Researcher: The target is an ArpU-like protein: MRSVAVVTLFPEVDTEKTAKKVKQFLRGDFVRAIRLSGYDLNSLSSPKLSLAPAHGATGNVIERQIIRSLEAKTIVQAVHESIFRCTATSRQILIGIYIEEKPIFQVSRLVQYQHTQFDVMHKRALNEFADRFEYWQGILCVKDPEDLHVYRGNDNE

The starting minibinder is: DEEEIEEIAEMIQVVENVQEEQQQLLQQLLALWAQSNGDDMSPEDEQSYRRVADEIKEQMRAATKKLNELKEQLEESEEEEEEEEEEEEQ

Modelled complex:
């Protein structure tokens, strides 16, 4: 193609379905990635990360543990950067619900939104996370990055 | 532009930290591999160590490529800011 950089129109995002997919990811695959990486969940609330491979194992055990840990660690780091680069309100909501596992009413009071407004801000935070997570998976060179957006008109499910 | 420069610099720092951690993991693996070579190591175990070392090195190379891209972007942004400052002084 003779090249003019073409500004690509983004497909319209289904924000409701995207929020649901992000919730499923943060409660499923992310939790599994934390366990596989050896990452301390409390360290995600601080700037310091600590990962150590298993010591003293045979080659087969080393391969399973280290490769899974390396892949999982990169995903956890992408999640960390994605959450901490969100707007302050979104960050507080995401940390409160998905990292610290506080009851919804406590997070709602922390960010000072009433129930309906909190639901709107919660969905906004989940959608902001999807955008930032796509970006940070690229920065950190994640293998097989996962796109958490669900697009309108691609209703295959 | 100053916001863009700071953002690129922060991305560089994050990737550098990740690559340093990959380097430390590689050193730990090589140390474990050397300790295991003191006994008869099965070909399957040796191949497992080799595959893990190769995977870590591949990820380090990808990080290096990303760092070079980000540093080039940073230099371009800094040059644009210098040109704008010179034009404003005239």
């Amino acid at each position: 193609m003779r090249s003019v950089a073409v500004v690509t129109l983004f497909p319209e995002v289904d924000t409701e379905k995207t929020a649901k997919k992000v919730k499923q990811f943060l409660r499923g695959d992310f939790v599994r990635a934390i366990r596989l990486s050896g990452y301390d969940l409390n360290s995600l609330s601080s700037p310091k990360l600590s990962l150590a491979p298993a010591h003293g194992a045979t080659g087969n055990v080393i391969e399973r543990q280290i490769i899974r840990s390396l892949e999982a660690k990169t995903i956890v780091q992408a999640v960390h950067e994605s959450i901490f680069r969100c707007t302050a309100t979104s960050r507080q909501i995401l940390i409160g619900i998905y990292i610290e596992e506080k009851p919804i009413f406590q997070v709602s009071r922390l960010v000072q939104y009433q129930h309906t407004q909190f639901d709107v801000m919660h969905k906004r935070a989940l959608n902001e996370f999807a955008d930032r997570f796509e970006y940070w998976q690229g920065i950190l060179c994640v293998k097989d990055p996962e796109d958490l957006h669900v697009y309108r008109g691609n209703d295959n499910e | 532009d100053e916001e863009e420069i700071e953002e690129i610099a922060e991305m560089i720092q994050v990737v550098e930290n990740v690559q340093e951690e990959q380097q430390q993991l590689l050193q730990q693996l090589l140390a474990l591999w050397a300790q295991s070579n003191g006994d008869d190591m099965s070909p399957e175990d040796e191949q497992s160590y080799r595959r893990v070392a190769d995977e870590i090195k591949e990820q380090m190379r990808a990080a290096t490529k990303k760092l070079n891209e980000l540093k080039e972007q940073l230099e371009e942004s800094e040059e644009e800011e210098e040109e704008e400052e010179e034009e404003e002084e005239q």

Where do they meet?

Modeller: Two binder helices lie against a mostly helical site. The first runs from target R85 and W136 past K73 to I66 and I62; the second runs back from target G59 and E63 to I139 and C141. All structures and outcomes here are computed, and none has experimental confirmation.

Researcher: Does K66E strengthen the binder's hold?

Modeller: No, predicted binding gets much weaker. Binder K66, on the second helix, rests against target I139 and C141, which glutamate hardly reaches. Lysine's long hydrocarbon stem probably suits that nonpolar patch.

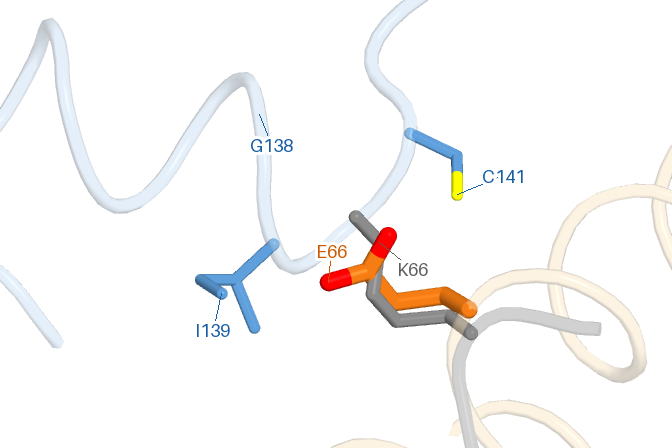
K66E beside target I139 and C141, with the old side chain gray, the new one orange and target residues blue. In every panel, a dashed line is a polar contact in that particular model; the description keeps to bonds found in a majority of the models.

Researcher: Can I make E44D, V52A and E55D together and keep binding?

Modeller: No, binding is predicted to drop. On the second helix, the shorter D55 loses the salt bridge to target K143, A52 trades target I66 for I67, and position 44 loses a marginal contact. The binder also shifts, so no single mutation can be blamed.

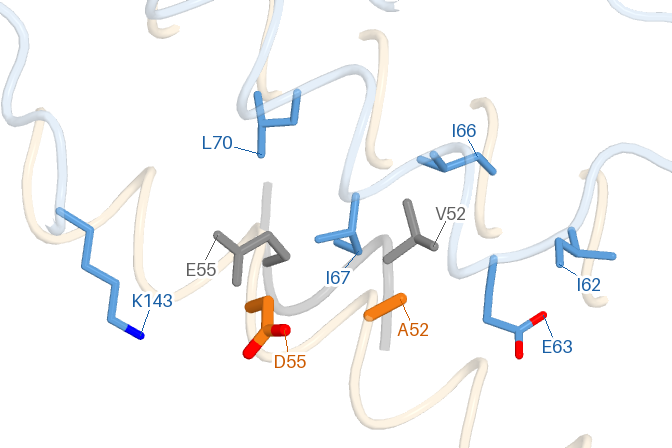
V52A and E55D near target E63, I66, I67 and K143.

Researcher: Would you expect V52I alone to help?

Modeller: No, it should hinder engagement severely. Isoleucine meets target E63 and I67 instead of E63 and I66, while binder D45, S48 and Y49 all leave target G59. The extra bulk may prop this end of the helix away.

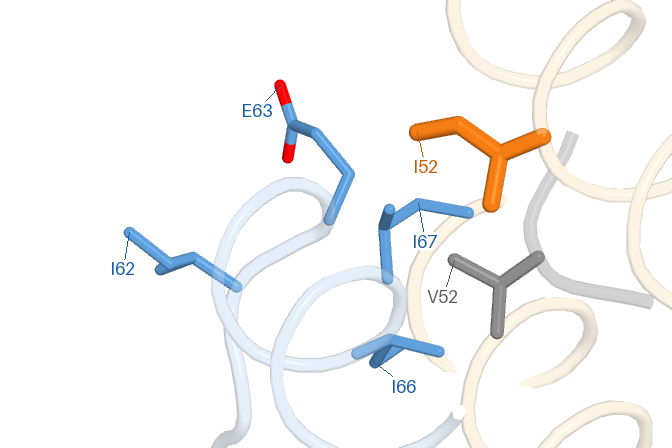
V52I among target E63, I66 and I67.

Researcher: Would a variant with E10N, D45E and V52Q bind more weakly or more strongly?

Modeller: More weakly, by the prediction. N10, on the first helix, loses the salt bridge to target R85, E45 leaves target G59, and Q52 sits against target E63 and I67 in a shifted pose. Crowding at 52 is plausible, but this step doesn't isolate it.

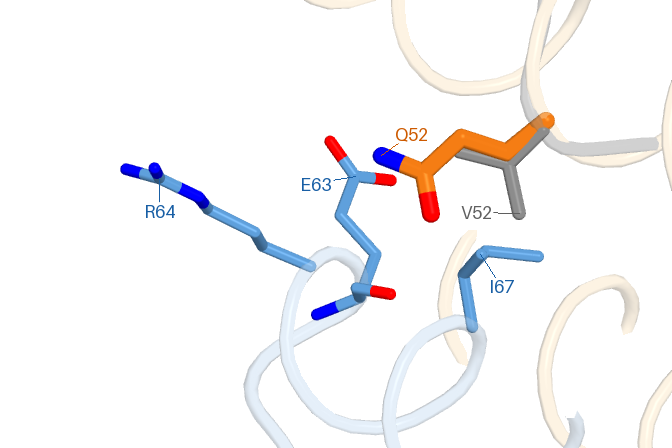
V52Q near target E63 and I67, with the old binder laid onto the new pose.

Researcher: After E44Q, S48N and R51D, how does the binder compare?

Modeller: It is predicted to bind worse, and it shifts. Binder S48 hydrogen-bonds to target N60 and E63, whereas asparagine merely touches E63. R51D replaces a salt bridge to that glutamate with a like charge, and Q44 has no stable contact. Losing these polar links probably contributes.

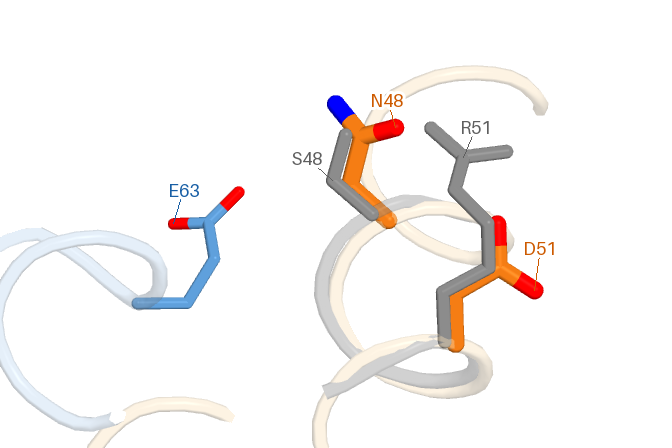
S48N and R51D near target E63, with the old binder laid onto the new pose.

Researcher: Does D45Q make the binder less effective?

Modeller: Yes, less effective in the prediction. Binder D45 lies against G59 in a target loop. Glutamine loses that contact, as does binder Y49, and the distant salt bridge from binder E21 to target K73 goes too.

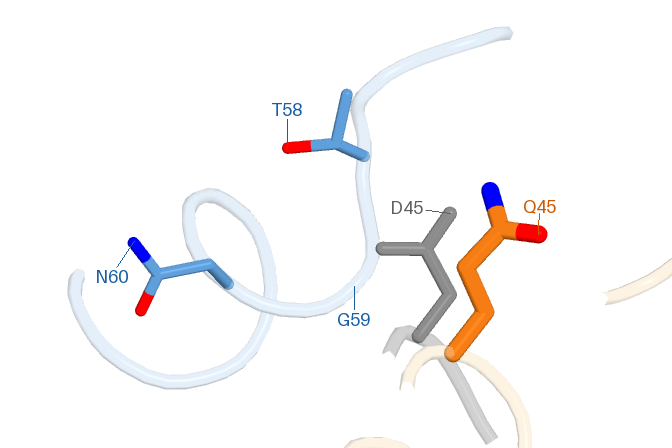
D45Q beside target T58, G59 and N60.

Researcher: Does D45S tighten the hold?

Modeller: No, modelled binding weakens. Serine also leaves target G59, and the binder shifts. Since glutamine, glutamate and serine all lose this contact, aspartate's particular combination of length and charge may help seat the helix.

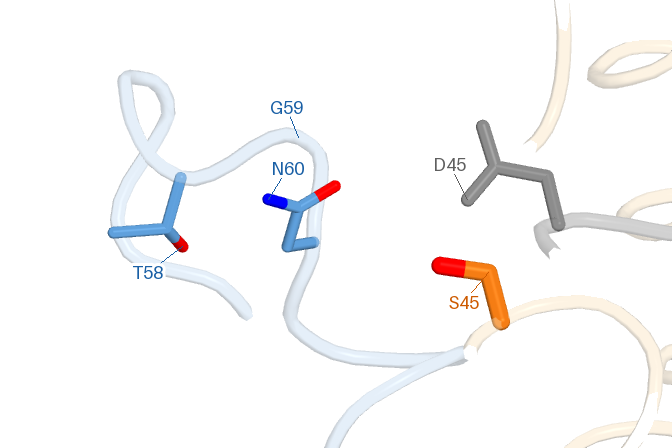
D45S beside target T58, G59 and N60.

Researcher: Can I introduce M11E without losing binding?

Modeller: Yes, predicted binding improves, and this becomes the working design. Binder M11, on the first helix, touches target Y135, W136 and I139. Glutamate gives up I139 but stays against both rings and hydrogen-bonds to Y135. That added bond likely explains the gain.

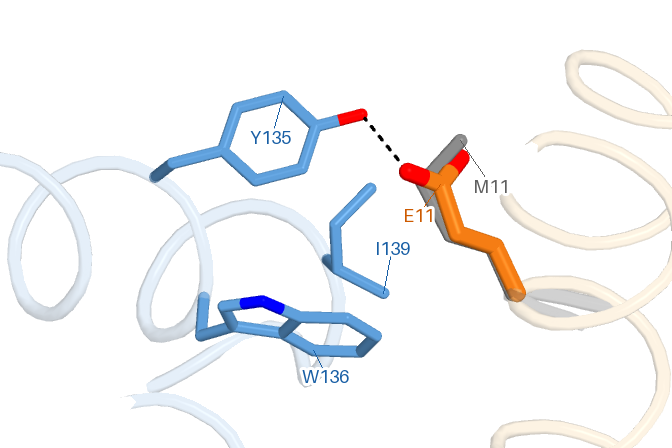
M11E near target Y135, W136 and I139.

Researcher: Should E21L, L25A and V52A together help engagement?

Modeller: Yes, they are predicted to help, and all three join the working design. On the first helix, L21 replaces polar bonds to target K73 and Q77 with packing against K73. A25 keeps target L70 but releases L49 and L51, while A52 trades target I66 for I67.

The binder shifts, bringing its V14 and V18 onto target L140 and its N17 onto target L51, though its R51 loses the bridge to target E63. Smaller side chains may let the helices settle differently, but V52A also appeared in a losing combination, so the credit belongs to the set.

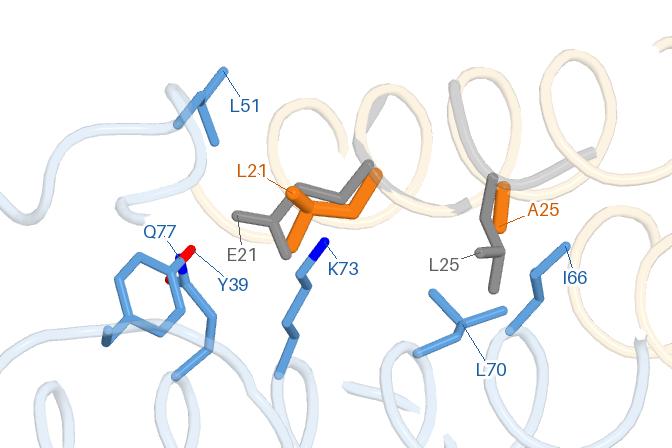
E21L and L25A near target L51, L70, K73 and Q77, with the old binder laid onto the new pose.

Researcher: Would Q59Y be weaker or stronger than that working design?

Modeller: Probably neither; the predictions are roughly equal, so it isn't kept. Binder Q59, on the second helix, now only grazes target L70 and E71. Tyrosine lies against both, reaches target K143 and hydrogen-bonds to E71. The contacts don't explain the lack of gain.

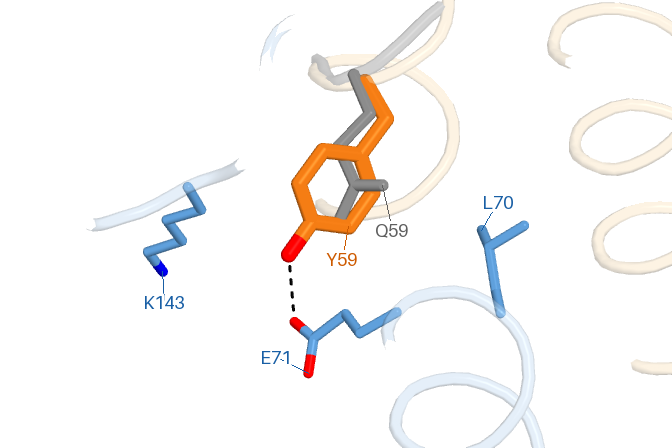
Q59Y among target L70, E71 and K143.

Researcher: How does the binder compare after L29F?

Modeller: It is expected to bind worse. Both side chains reach target E63 and I66 from the first helix, but with phenylalanine, binder S48 and A52 lose their links to E63, and binder V18 leaves target Q77. The ring may be too bulky here.

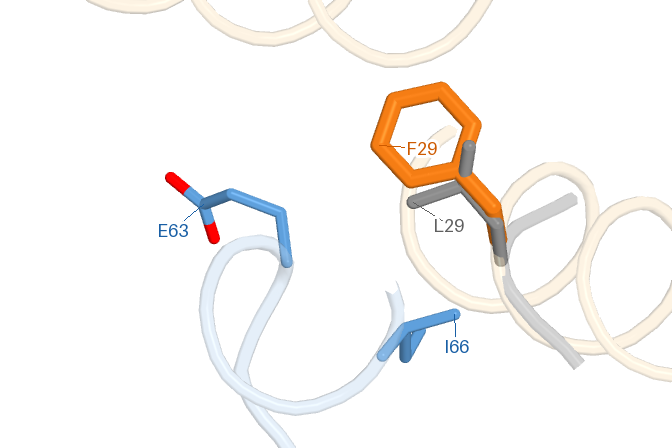
L29F against target E63 and I66.

Researcher: Do E10T, D39E and Q59Y together reduce effectiveness?

Modeller: No, the binder is predicted to be about equally effective, and the working design stays. Y59 makes the same contacts as before, and binder loop position 39 has no lasting contact either way. T10 loses the bridge to target R85, which suggests that bridge is dispensable, unless the other changes compensate.

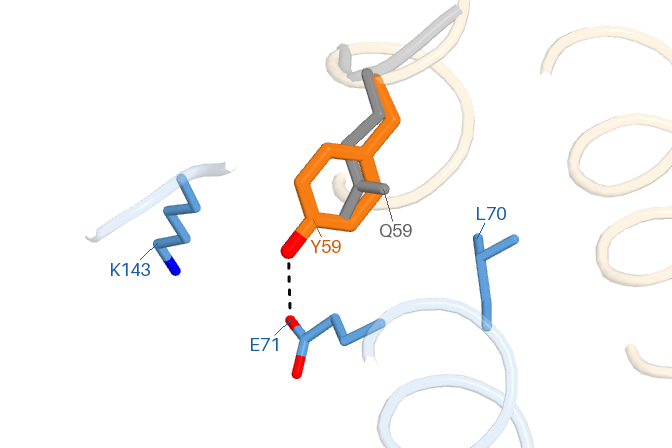
Q59Y near target L70, E71 and K143.

Researcher: Do Q24D, L29V and E79V strengthen the hold?

Modeller: No, predicted binding stays roughly where it was, so they aren't adopted. V29 lets go of target E63 but keeps I66, which binder L32 now also reaches. D24 loses a faint contact with target L51, and position 79 is outside the interface. Position 29 seems to accept shrinking more readily than enlarging.

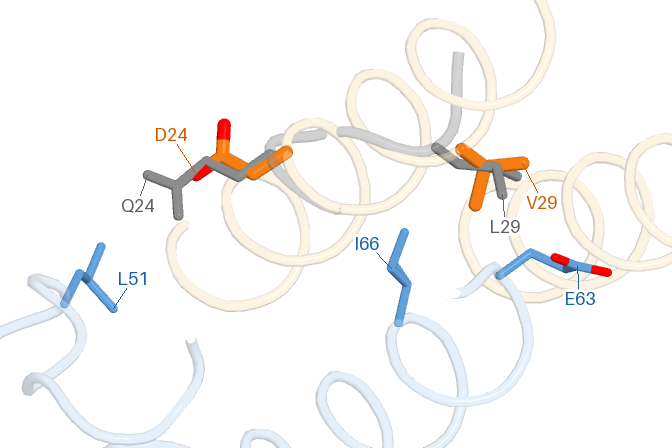
L29V and Q24D near target L51, E63 and I66.

Researcher: Can I make A9Q and preserve binding?

Modeller: Yes, predicted binding holds steady, with no gain to carry forward. Neither side chain at this first-helix position makes a stable target contact.

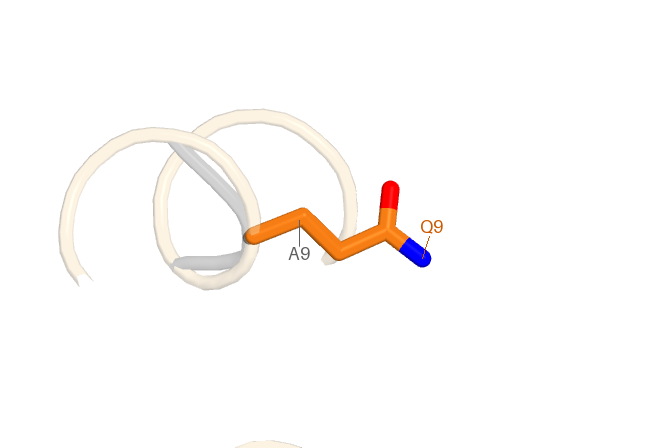
A9Q, with no target residue close enough to be drawn.

Researcher: Would you expect L32V to help?

Modeller: No, modelled engagement seems unaffected, and leucine stays. Binder L32, late in the first helix, rests on target V61 and I62, whereas valine only brushes V61 and I66. This peripheral packing apparently contributes little.

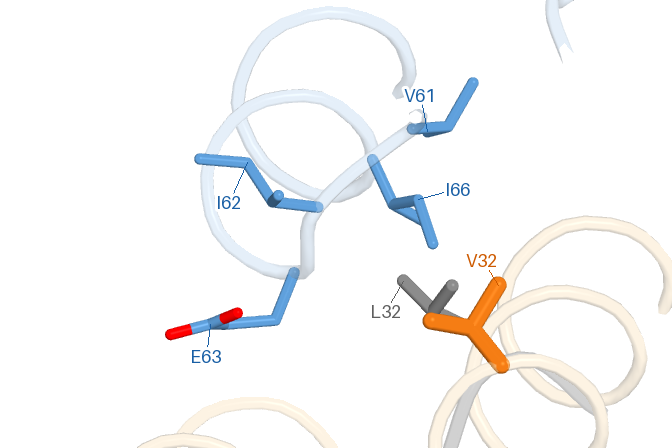
L32V near target V61, I62 and I66.

Researcher: Would V14Y, A62I and K66F together give weaker or stronger binding?

Modeller: Much weaker, the prediction says. Y14 keeps valine's contacts and adds hydrogen bonds to target E81 and R85, but the binder shifts and its E11 leaves target Y135 and W136. Binder positions 62 and 66 both lose target C141, with F66 retaining I139. Three bulkier side chains probably overfill this region, though their separate effects are unknown.

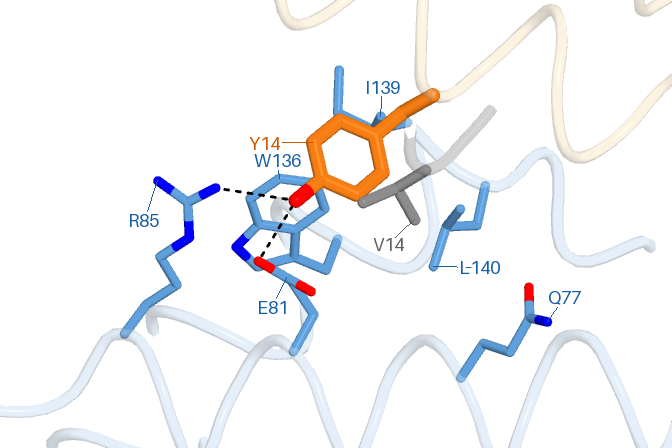
V14Y among target E81, R85, W136 and L140.

Researcher: Following E10Q, L21E and A25L, how does it compare?

Modeller: Predicted binding is worse. Q10 hydrogen-bonds to target R85 in place of the salt bridge. The restored E21 bonds to target Y39 and Q77, and L25 touches target I66 and L70, but binder V14 leaves target L140 and binder N17 leaves target L51. This fits a preference for L21 with A25, although E10Q clouds the comparison.

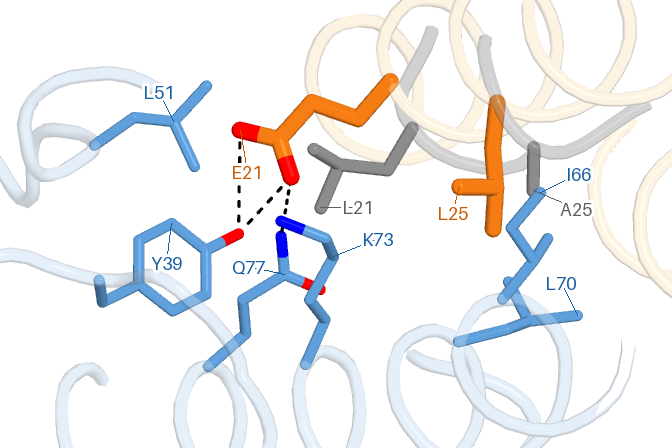
L21E and A25L near target Y39, I66, L70 and Q77.

Researcher: Which design is best overall?

Modeller: The one carrying M11E, E21L, L25A and V52A. It is predicted to bind far better than the start, with a confidently modelled interface: DEEEIEEIAEEIQVVENVQELQQQALQQLLALWAQSNGDDMSPEDEQSYRRAADEIKEQMRAATKKLNELKEQLEESEEEEEEEEEEEEQ

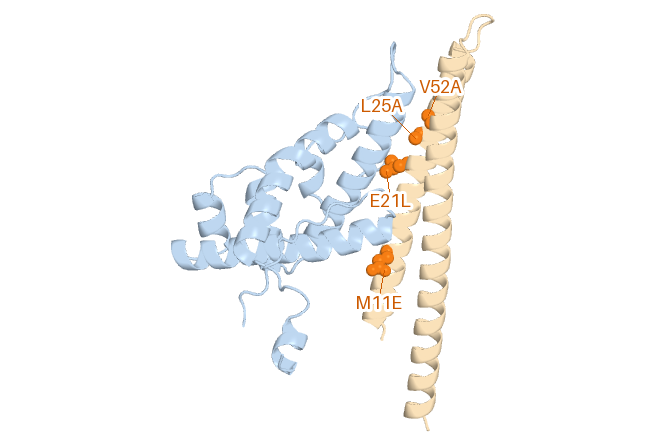
The final complex, with the target pale blue, the binder pale orange and side chains that differ from the start as orange spheres.

Researcher: What does this target want from a binder?

Modeller: On the first helix, the predictions favor glutamate at 11 bonding to target Y135, compact valines at 14 and 18 against target L140, and an aliphatic residue at 29 against target I66. They favor L21, A25 and A52 as a set, facing target K73, L70 and I67 respectively.

On the second helix, they favor keeping A62 and K66 at the target's I139 and C141 patch, and probably S48 and E55 as polar partners for target E63 and K143. Aspartate is preferred at 45, though that evidence comes from the starting pose. Binder positions 9, 32 and 59 tolerate the substitutions tried.

The predictions argue against glutamate at 66, phenylalanine at 29, isoleucine at 52, and enlarging 14, 62 and 66 together. They reward a close fit along both helices more than extra contacts at any one position.